# Substitutions in a minibinder against a HEPN domain protein

The surface this binder covers is mostly helical, a stretch of nonpolar side chains interspersed with charged ones and bordered by the target's C-terminal tail. It belongs to a HEPN AbiU2-like domain-containing protein from an unclassified Methylophaga, and the sequence here may represent just one domain.

Target: MSKQLAPYPEKLARCMVNYQFLEEGLRFCLYRCHTLIQLRILSSLPYEVPLKTIDESSLPRLIELFKPFSRNESLIQKLRLVNNHRDSLAHDGGLIQTGDNKAENEKAQEAFLVEAEECAAMIKEEAVFIDQQLIQEYRRLKQSNALPEIDIIPPL

Starting minibinder, 74 residues: MKSLFDFAVEEWVDMILKFGGDHTPEEREELIEKVRNSDEFDKVFKAFMSGKDPPSPGLHKLFIKFLERSLSKL

Structure prediction before any mutation:
Amino acid sequence: MSKQLAPYPEKLARCMVNYQFLEEGLRFCLYRCHTLIQLRILSSLPYEVPLKTIDESSLPRLIELFKPFSRNESLIQKLRLVNNHRDSLAHDGGLIQTGDNKAENEKAQEAFLVEAEECAAMIKEEAVFIDQQLIQEYRRLKQSNALPEIDIIPPL
Amino acid sequence: MKSLFDFAVEEWVDMILKFGGDHTPEEREELIEKVRNSDEFDKVFKAFMSGKDPPSPGLHKLFIKFLERSLSKL
């Protein structure tokens, strides 16, 4: 079928964008969580942010790396659901006009997109929350002249 | 008429600009051009649209550079 049935390919592209946003949002959250630990512990123990592990991990691994830092179980459950949707789309190809299942496939892609967009909004809120905690701790240490030499803005 | 690739580039840019706060139209155009010419975005787009997992580190460099700008206001 031609791309002249346009809503189908654009929906897949939007899913891709949302899935990549989830990956990068989780990487950001992880950088900030580890930086917060580093800020609090460097006076006692050496601590390095595991940049390479975070950078190289795909979405399902990033979710599991992030789980211990989150108090929002609903977000973790949503992330896992959306990753299952991503796996389905990635391994079943673009569900474009196969004939027998066209209507069901279009409905599933719409549902997957809606869930991905909701999850992206939740990740944005989580990222803002974590970042605010890091900034507060940074300012507290700076005011006390106890700030360790670290880069609060993620390198790279 | 916009290609599907160009559509995806603009969707990505608009998502990260919405995440990053205020921006000018000139900043949007600069980011679009950067993402459009990015090997990273091209590889992610081609992999996903052909039913494969995107390579790591995905769009990390494109995301972090913008986010650093947003955070510099702190």
């Amino acid at each position: 079928m031609s791309k002249q049935l346009a809503p189908y390919p654009e929906k897949l592209a939007r899913c891709m964008v949302n899935y990549q946003f989830l990956e990068e949002g989780l990487r950001f959250c992880l950088y900030r969580c580890h930086t917060l630990i580093q800020l609090r512990i460097l006076s006692s123990l050496p601590y390095e942010v595991p940049l390479k592990t975070i950078d190289e991990s795909s979405l399902p691994r990033l979710i599991e790396l992030f789980k211990p830092f989150s108090r929002n179980e609903s977000l973790i459950q949503k992330l896992r659901l959306v990753n299952n949707h991503r796996d389905s789309l990635a391994h079943d190809g673009g569900l474009i006009q196969t004939g027998d299942n066209k209507a069901e496939n279009e409905k599933a892609q719409e549902a997957f997109l809606v869930e991905a967009e909701e999850c992206a909004a939740m990740i944005k809120e989580e990222a803002v929350f974590i970042d605010q905690q890091l900034i507060q701790e940074y300012r507290r240490l700076k005011q006390s002249n106890a700030l360790p030499e670290i880069d609060i803005i993620p390198p790279l | 008429m916009k290609s599907l690739f160009d559509f995806a580039v603009e969707e990505w840019v608009d998502m990260i600009l919405k995440f990053g706060g205020d921006h000018t139209p000139e900043e949007r155009e600069e980011l679009i051009e950067k993402v459009r010419n990015s090997d990273e975005f091209d590889k992610v787009f081609k992999a996903f649209m052909s039913g494969k997992d995107p390579p790591s580190p995905g769009l990390h460099k494109l995301f972090i550079k913008f986010l650093e700008r947003s955070l510099s206001k702190l």

All the structures and binding effects described here come from computation rather than measurement. Each round makes one substitution in the template, meaning the best design so far, and only an improvement is carried forward.

1. Binder L59, in helix 4, rests against target Q20 and hydrogen bonds through its backbone to target E24. What's your call on L59->E: keep, cut, or indifferent? Cut; predicted binding worsens sharply. The glutamate finds no stable partner, and binder H60 loses its packing against target Y31. A likely reason is that a nonpolar contact has been traded for a negative charge near the target's acidic E24.

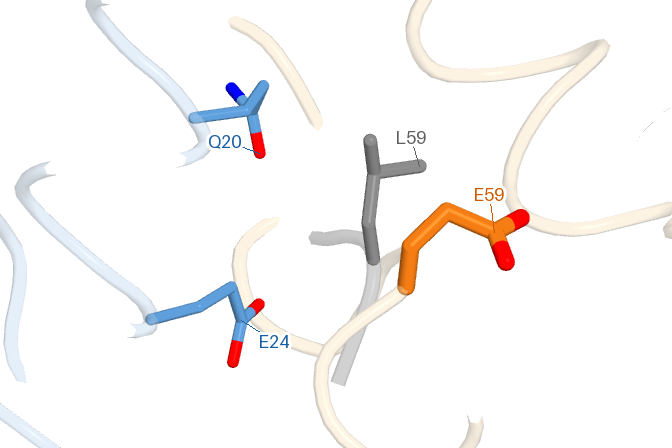
L59->E beside target Q20 and E24, with the old side chain in gray, the new one in orange and target residues in blue. Each close-up shows one of several predicted models, with close polar atoms joined by dashes; the text counts only contacts that most of the models share.

2. In helix 3, binder F48 sits among target L12, M16, Y19 and L89. Does F48->E reduce the binder's affinity? Yes, predicted affinity decreases. The glutamate still touches target M16, and it makes a hydrogen bond to target Q20 and a salt bridge to target R86, which loses its bridge to binder D53. These polar links probably cannot repay the removal of an aromatic ring from a hydrophobic patch.

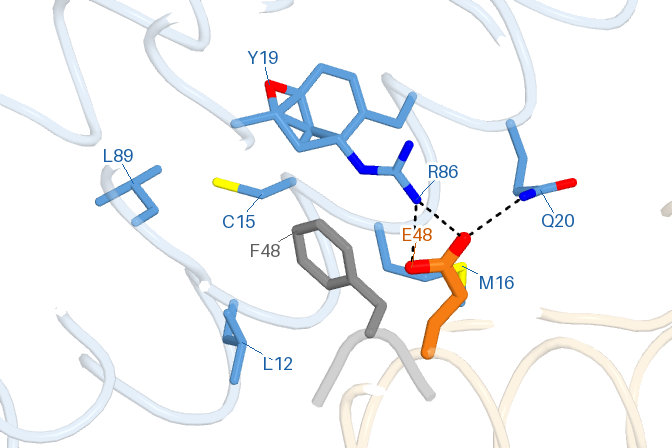
F48->E among target residues including L12, M16, Y19, Q20, R86 and L89.

3. Back at binder L59, with its contacts to target Q20 and E24, does L59->F cost us anything in binding? Yes, the computed loss is large. Phenylalanine still lies against Q20, but the backbone hydrogen bond to E24 is gone. Since both an acid and an aromatic ring fare badly, the position seems to need leucine's size and shape as well as its nonpolar character.

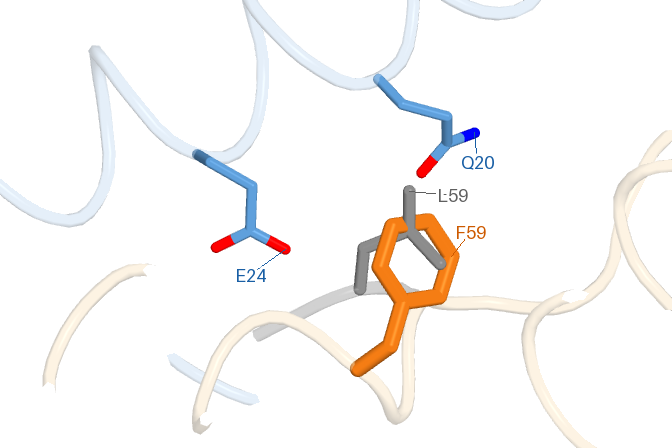
L59->F with target Q20 and E24.

4. Binder F7, in helix 1, lies across target E10, A13 and R14. Is F7->L expected to enhance affinity or reduce it? It is expected to reduce it. On the target, leucine keeps E10 and picks up L5 but gives up A13 and R14. The broad ring presumably covers this face of the helix better than a smaller, branched side chain can.

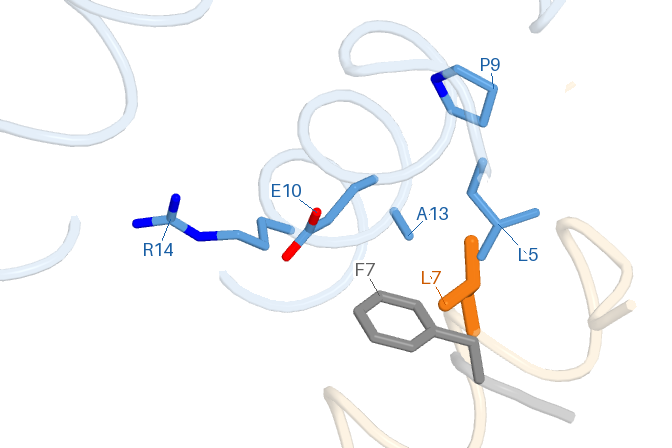
F7->L near target L5, P9, E10, A13 and R14.

5. Binder I64, in helix 4, touches L156 at the tip of the target's tail. Keep, cut, or indifferent on I64->E? Indifferent; predicted binding is about flat, and the template stays. The glutamate has no lasting target contact, while binder L71 gains target D131 and binder L74 moves from target I135 to V128. Either the isoleucine's contact is worth little or those adjustments make up for it.

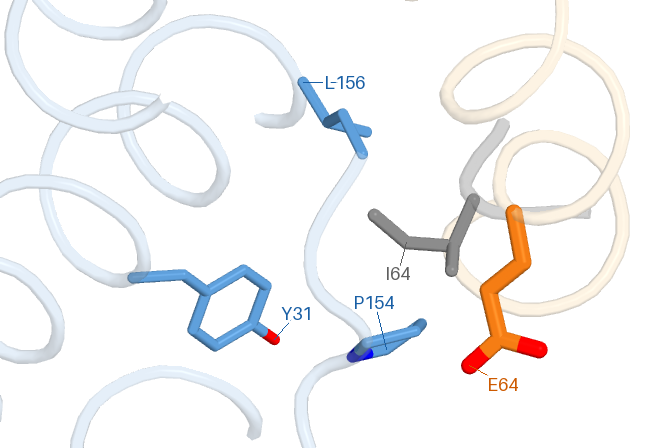
I64->E with target Y31, P154 and L156.

6. In helix 3, binder F45 leans on target M16. Does F45->M reduce affinity for the target? Yes, modelled affinity falls steeply. Methionine still reaches M16, but the binder shifts on the target, and binder F7 comes away from target A13 and R14. The rigid ring may help seat the helices in a way that a flexible chain cannot.

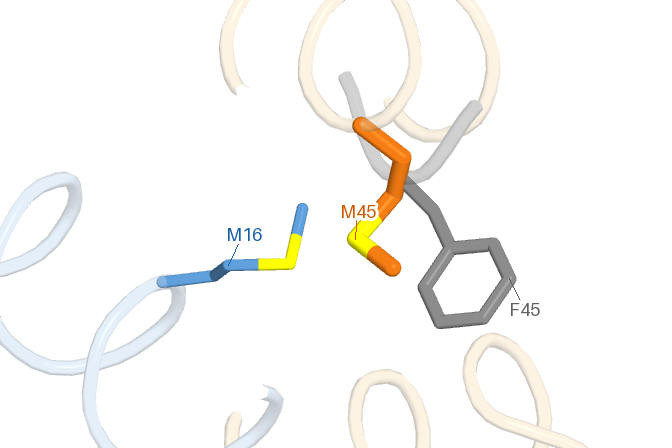
F45->M next to target M16.

7. Binder A8, in helix 1, only grazes target A13, M16 and V17. Does A8->F cost us any binding? Yes, a great deal is predicted to be lost. The binder can no longer be placed reliably on the target, so there are no new contacts to interpret. Alanine plausibly sits where the helices approach too closely to admit a ring, so light contact need not mean spare room.

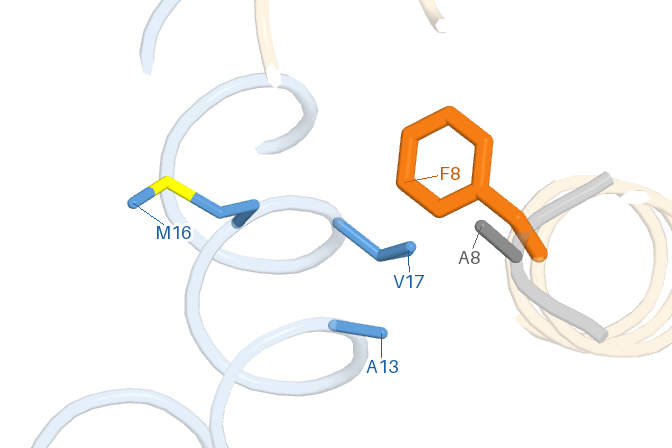
A8->F with target A13, M16 and V17.

8. Binder P54, in the loop before helix 4, brushes target Q20 and R86. Should we expect P54->T to enhance affinity or reduce it? The prediction is a reduction. Threonine makes only faint contact with target E23 and S58, and small changes appear elsewhere along the interface. The contacts offer no clear explanation, though proline's stiffness may help shape the loop.

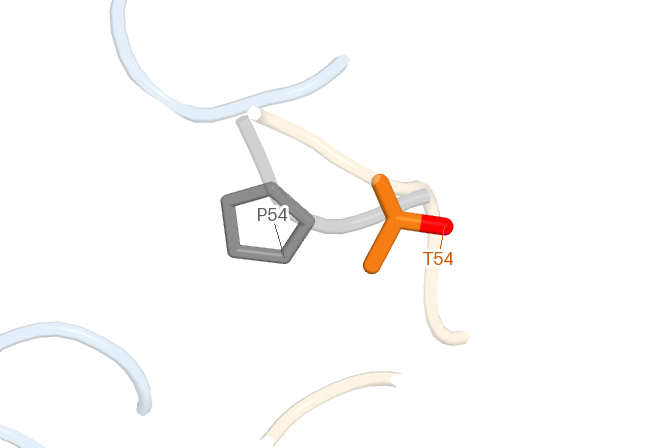
P54->T, with the old binder laid onto the new pose and no target residue near enough to draw.

9. Binder H60, in helix 4, hydrogen bonds to target E24 through both backbone and side chain, and it also bonds to and rests against target Y31. What's the call on H60->R: keep, cut, or indifferent? Cut; computed binding is much worse. Arginine keeps Y31 and forms a salt bridge with target D55, but both hydrogen bonds to E24 disappear, and binder L59 leaves target Q20. The compact histidine seems to support a local arrangement worth more than the added ion pair.

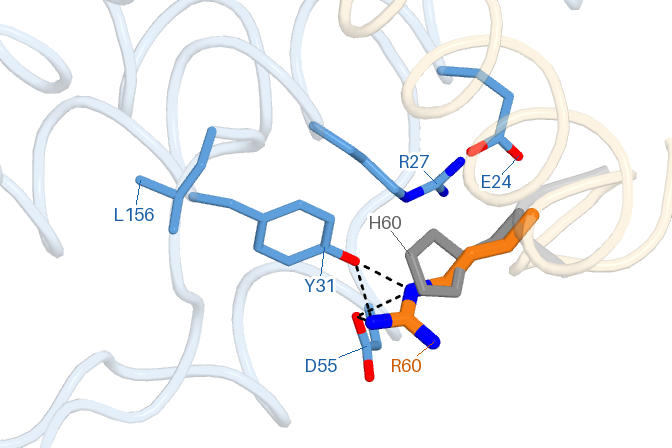
H60->R among target E24, R27, Y31, D55 and L156.

10. Binder P57, in the loop before helix 4, makes a backbone hydrogen bond to target R27. Does P57->R reduce affinity? No, predicted affinity increases, and this design becomes the template. The arginine lies along target R27, forms a salt bridge with target D55 and hydrogen bonds to the backbone of target L156. Binder H60 also gains contacts with target E24, P155 and L156. Reaching the acid and the tail apparently outweighs both the like charge of R27 and the loss of the bridge from binder D53 to target R86.

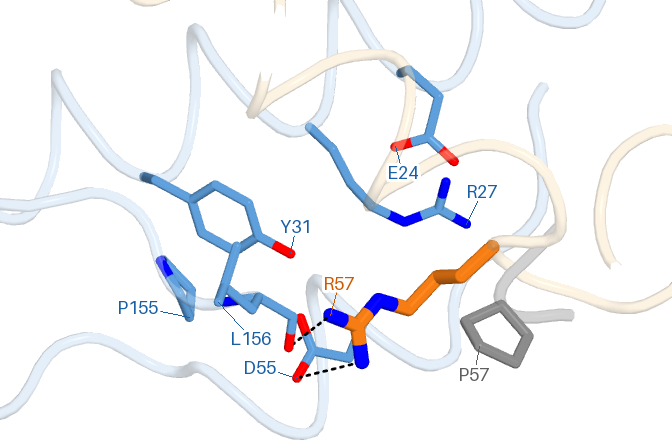
P57->R among target E24, R27, Y31, D55, P155 and L156.

11. In the new template, binder F63 in helix 4 nestles against target F21, E24, G25 and F28. Does F63->T cost us anything? Yes, modelled binding weakens. Of those partners, threonine retains only E24, and binder R57 and H60 lose their hydrogen bonds to the target's tail. A small polar side chain is probably a poor match for this aromatic surface, where the target's glycine leaves room for a ring.

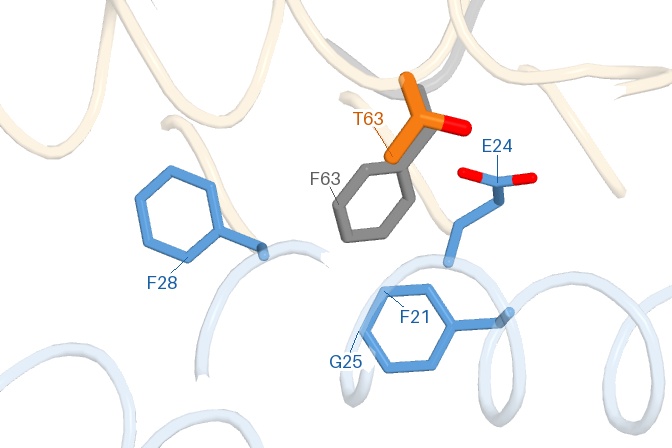
F63->T with target F21, E24, G25 and F28.

12. Farther along helix 4, binder E68 makes glancing contact with target I153. Is E68->M expected to be affinity-enhancing or affinity-reducing? It is expected to be reducing. Methionine meets target F28 and P155, but binder R57 and H60 lose their hydrogen bonds to the tail, and H60 loses its backbone bond to target E24. The new nonpolar contacts may come at the price of disturbing more useful polar ones.

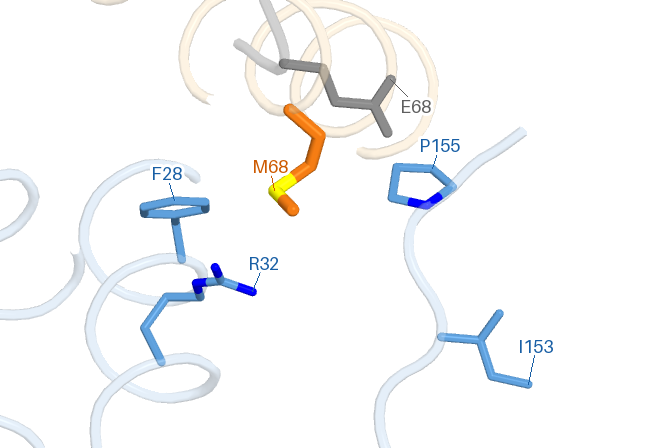
E68->M near target F28, R32, I153 and P155.

13. Binder R57 now reaches from its loop to target R27, D55 and L156. Give me a call on R57->E: keep, cut, or indifferent? Cut; predicted binding worsens. Glutamate might have paired with R27, yet it merely skims target E24, and binder H60 loses its bond to the backbone of target P155. With the target's acidic E24 and D55 nearby, this spot appears to prefer a long, positive side chain.

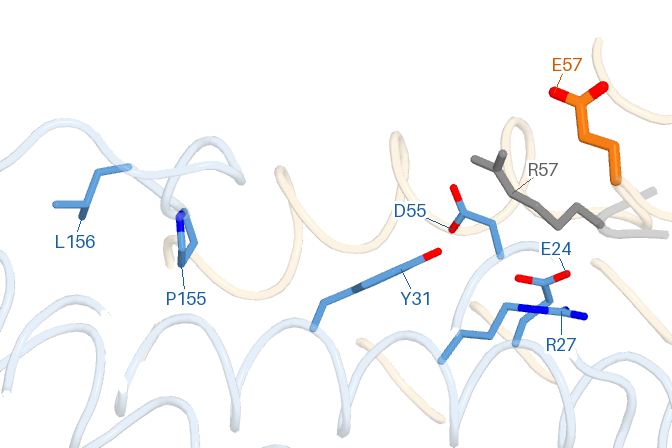
R57->E among target E24, R27, Y31, D55, P155 and L156.

14. L74, the binder's C-terminal residue, touches target I135 and I152. Does L74->I reduce affinity? No, computed affinity seems steady, and the template keeps its leucine. Isoleucine holds both contacts and adds target Y138. The two similar side chains probably do much the same job at this edge of the interface.

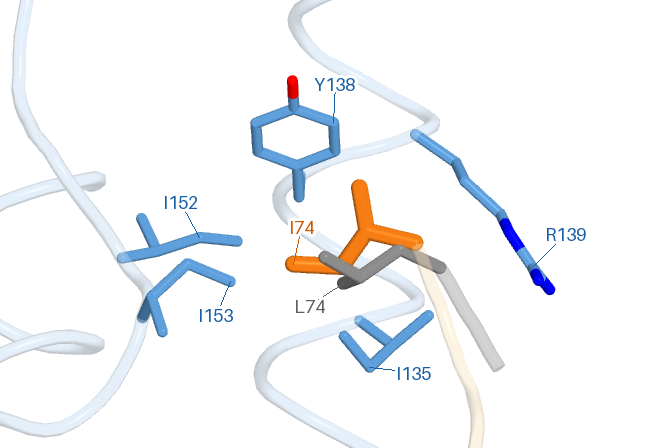
L74->I near target I135, Y138, R139, I152 and I153.

15. In the current template, binder F48 in helix 3 contacts target L12, C15 and M16. Does F48->Y cost us anything in binding? No cost is predicted; binding roughly holds, and the template is unchanged. Tyrosine stays on M16 and exchanges the other contacts for packing and a hydrogen bond with target Q20. Glutamate also bonded to Q20 in round 2 and fared worse, which suggests that the aromatic ring is what matters.

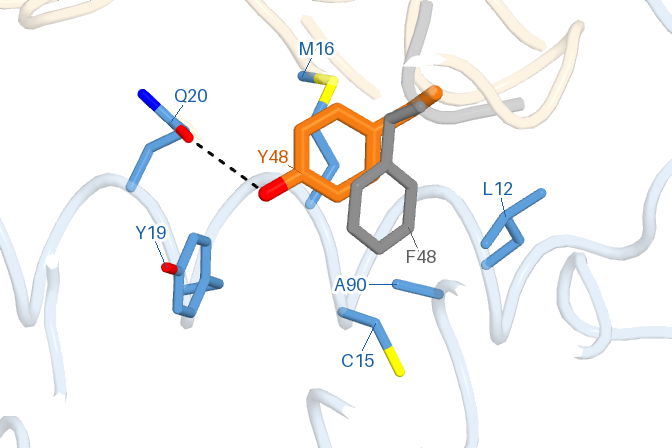
F48->Y among target L12, C15, M16, Y19, Q20 and A90.

16. Binder F45 still rests on target M16, now in a template carrying P57->R. Is F45->M expected to enhance or reduce affinity in this setting? It is again expected to reduce it, though less severely than in round 6. Methionine keeps the contact, but its helix 3 neighbours lose theirs: binder F41 with target M16, binder F48 with target C15, and binder M49 with target L12. Both rounds suggest that this ring braces the packing around it.

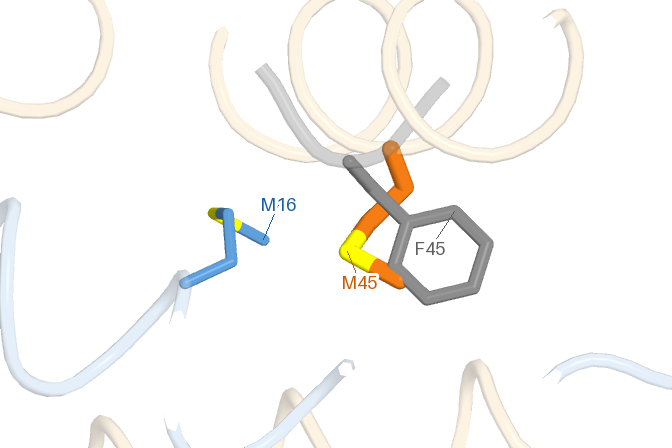
F45->M beside target M16.

17. Binder K18, in helix 1, makes a backbone hydrogen bond to target K124. Keep, cut, or indifferent on K18->D? Keep; predicted binding improves, and the substitution joins P57->R in the template. Aspartate preserves the backbone bond and adds a salt bridge to the same lysine. Some contacts shift elsewhere, but the simplest reading is that a pair of like charges has become an attracting pair.

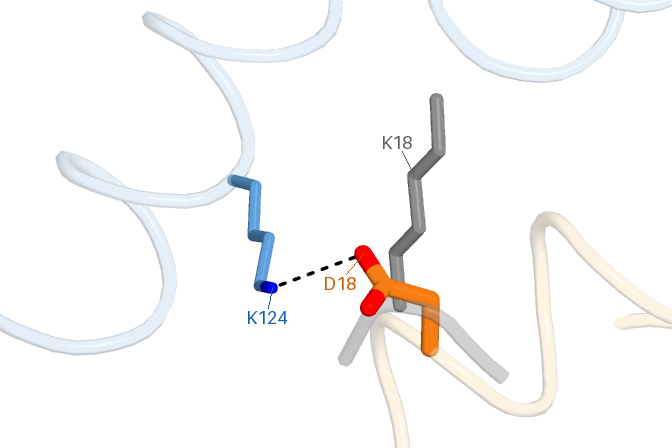
K18->D beside target K124.

18. Binder G51, in the loop after helix 3, lightly touches target L89, A90, H91, G93 and G94. Does G51->W reduce affinity? Yes, predicted affinity drops sharply. Tryptophan reaches target L12, L89, G93 and Q97, but binder R57 loses its bond to target L156 and binder F63 parts from target F28. The bulky ring may lever the binder out of position, or the loop may need glycine's backbone freedom.

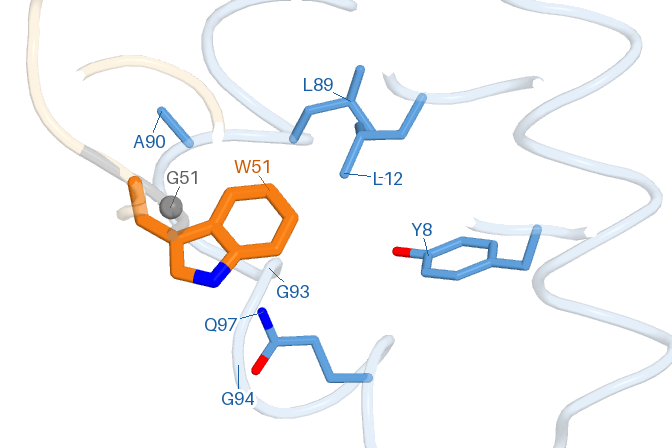
G51->W among target residues including L12, L89, G93 and Q97.

The best design overall carries K18->D + P57->R. It is predicted to bind far better than the starting design, and its interface is modelled with confidence.

Final sequence: MKSLFDFAVEEWVDMILDFGGDHTPEEREELIEKVRNSDEFDKVFKAFMSGKDPPSRGLHKLFIKFLERSLSKL

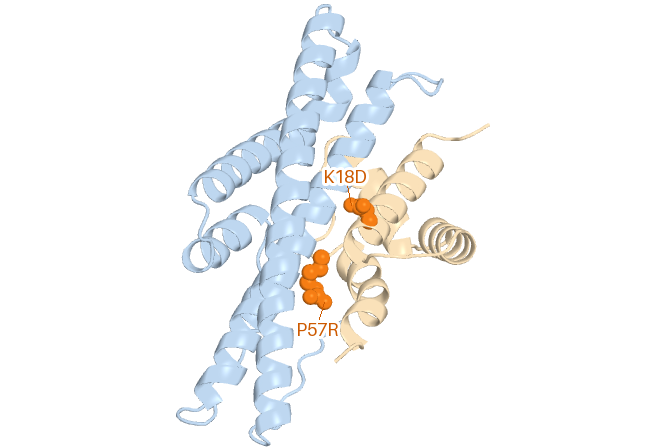
The whole final complex, with the target in pale blue, the binder in pale orange and the side chains changed by K18->D + P57->R as orange spheres.

The predictions favor a binder with a closely fitted hydrophobic centre. That means aromatic rings at binder position 7, over target A13 and R14; at 45 and 48, around target M16; and at 63, against target F21 and F28. Phenylalanine suits all four, and tyrosine serves about as well at 48. Leucine is favored at binder position 59, beside target Q20, and histidine at 60, bonded to target E24. Binder W12, M15 and F19 also gather around target F21, though no round tests them.

Around that centre, the predictions favor complementary charges: an aspartate at binder position 18 for target K124, and an arginine at 57 that reaches both target D55 and the tail's backbone. Binder positions 64 and 74 tolerate the substitutions tried. The things to avoid are bulk at binder A8 and G51, acids at binder positions 48, 57 and 59, and swapping the loop's P54 for threonine. New contacts also deserve suspicion when they displace the hydrogen bonds to target E24 and the tail, because an added salt bridge or hydrophobic contact can still accompany weaker predicted binding.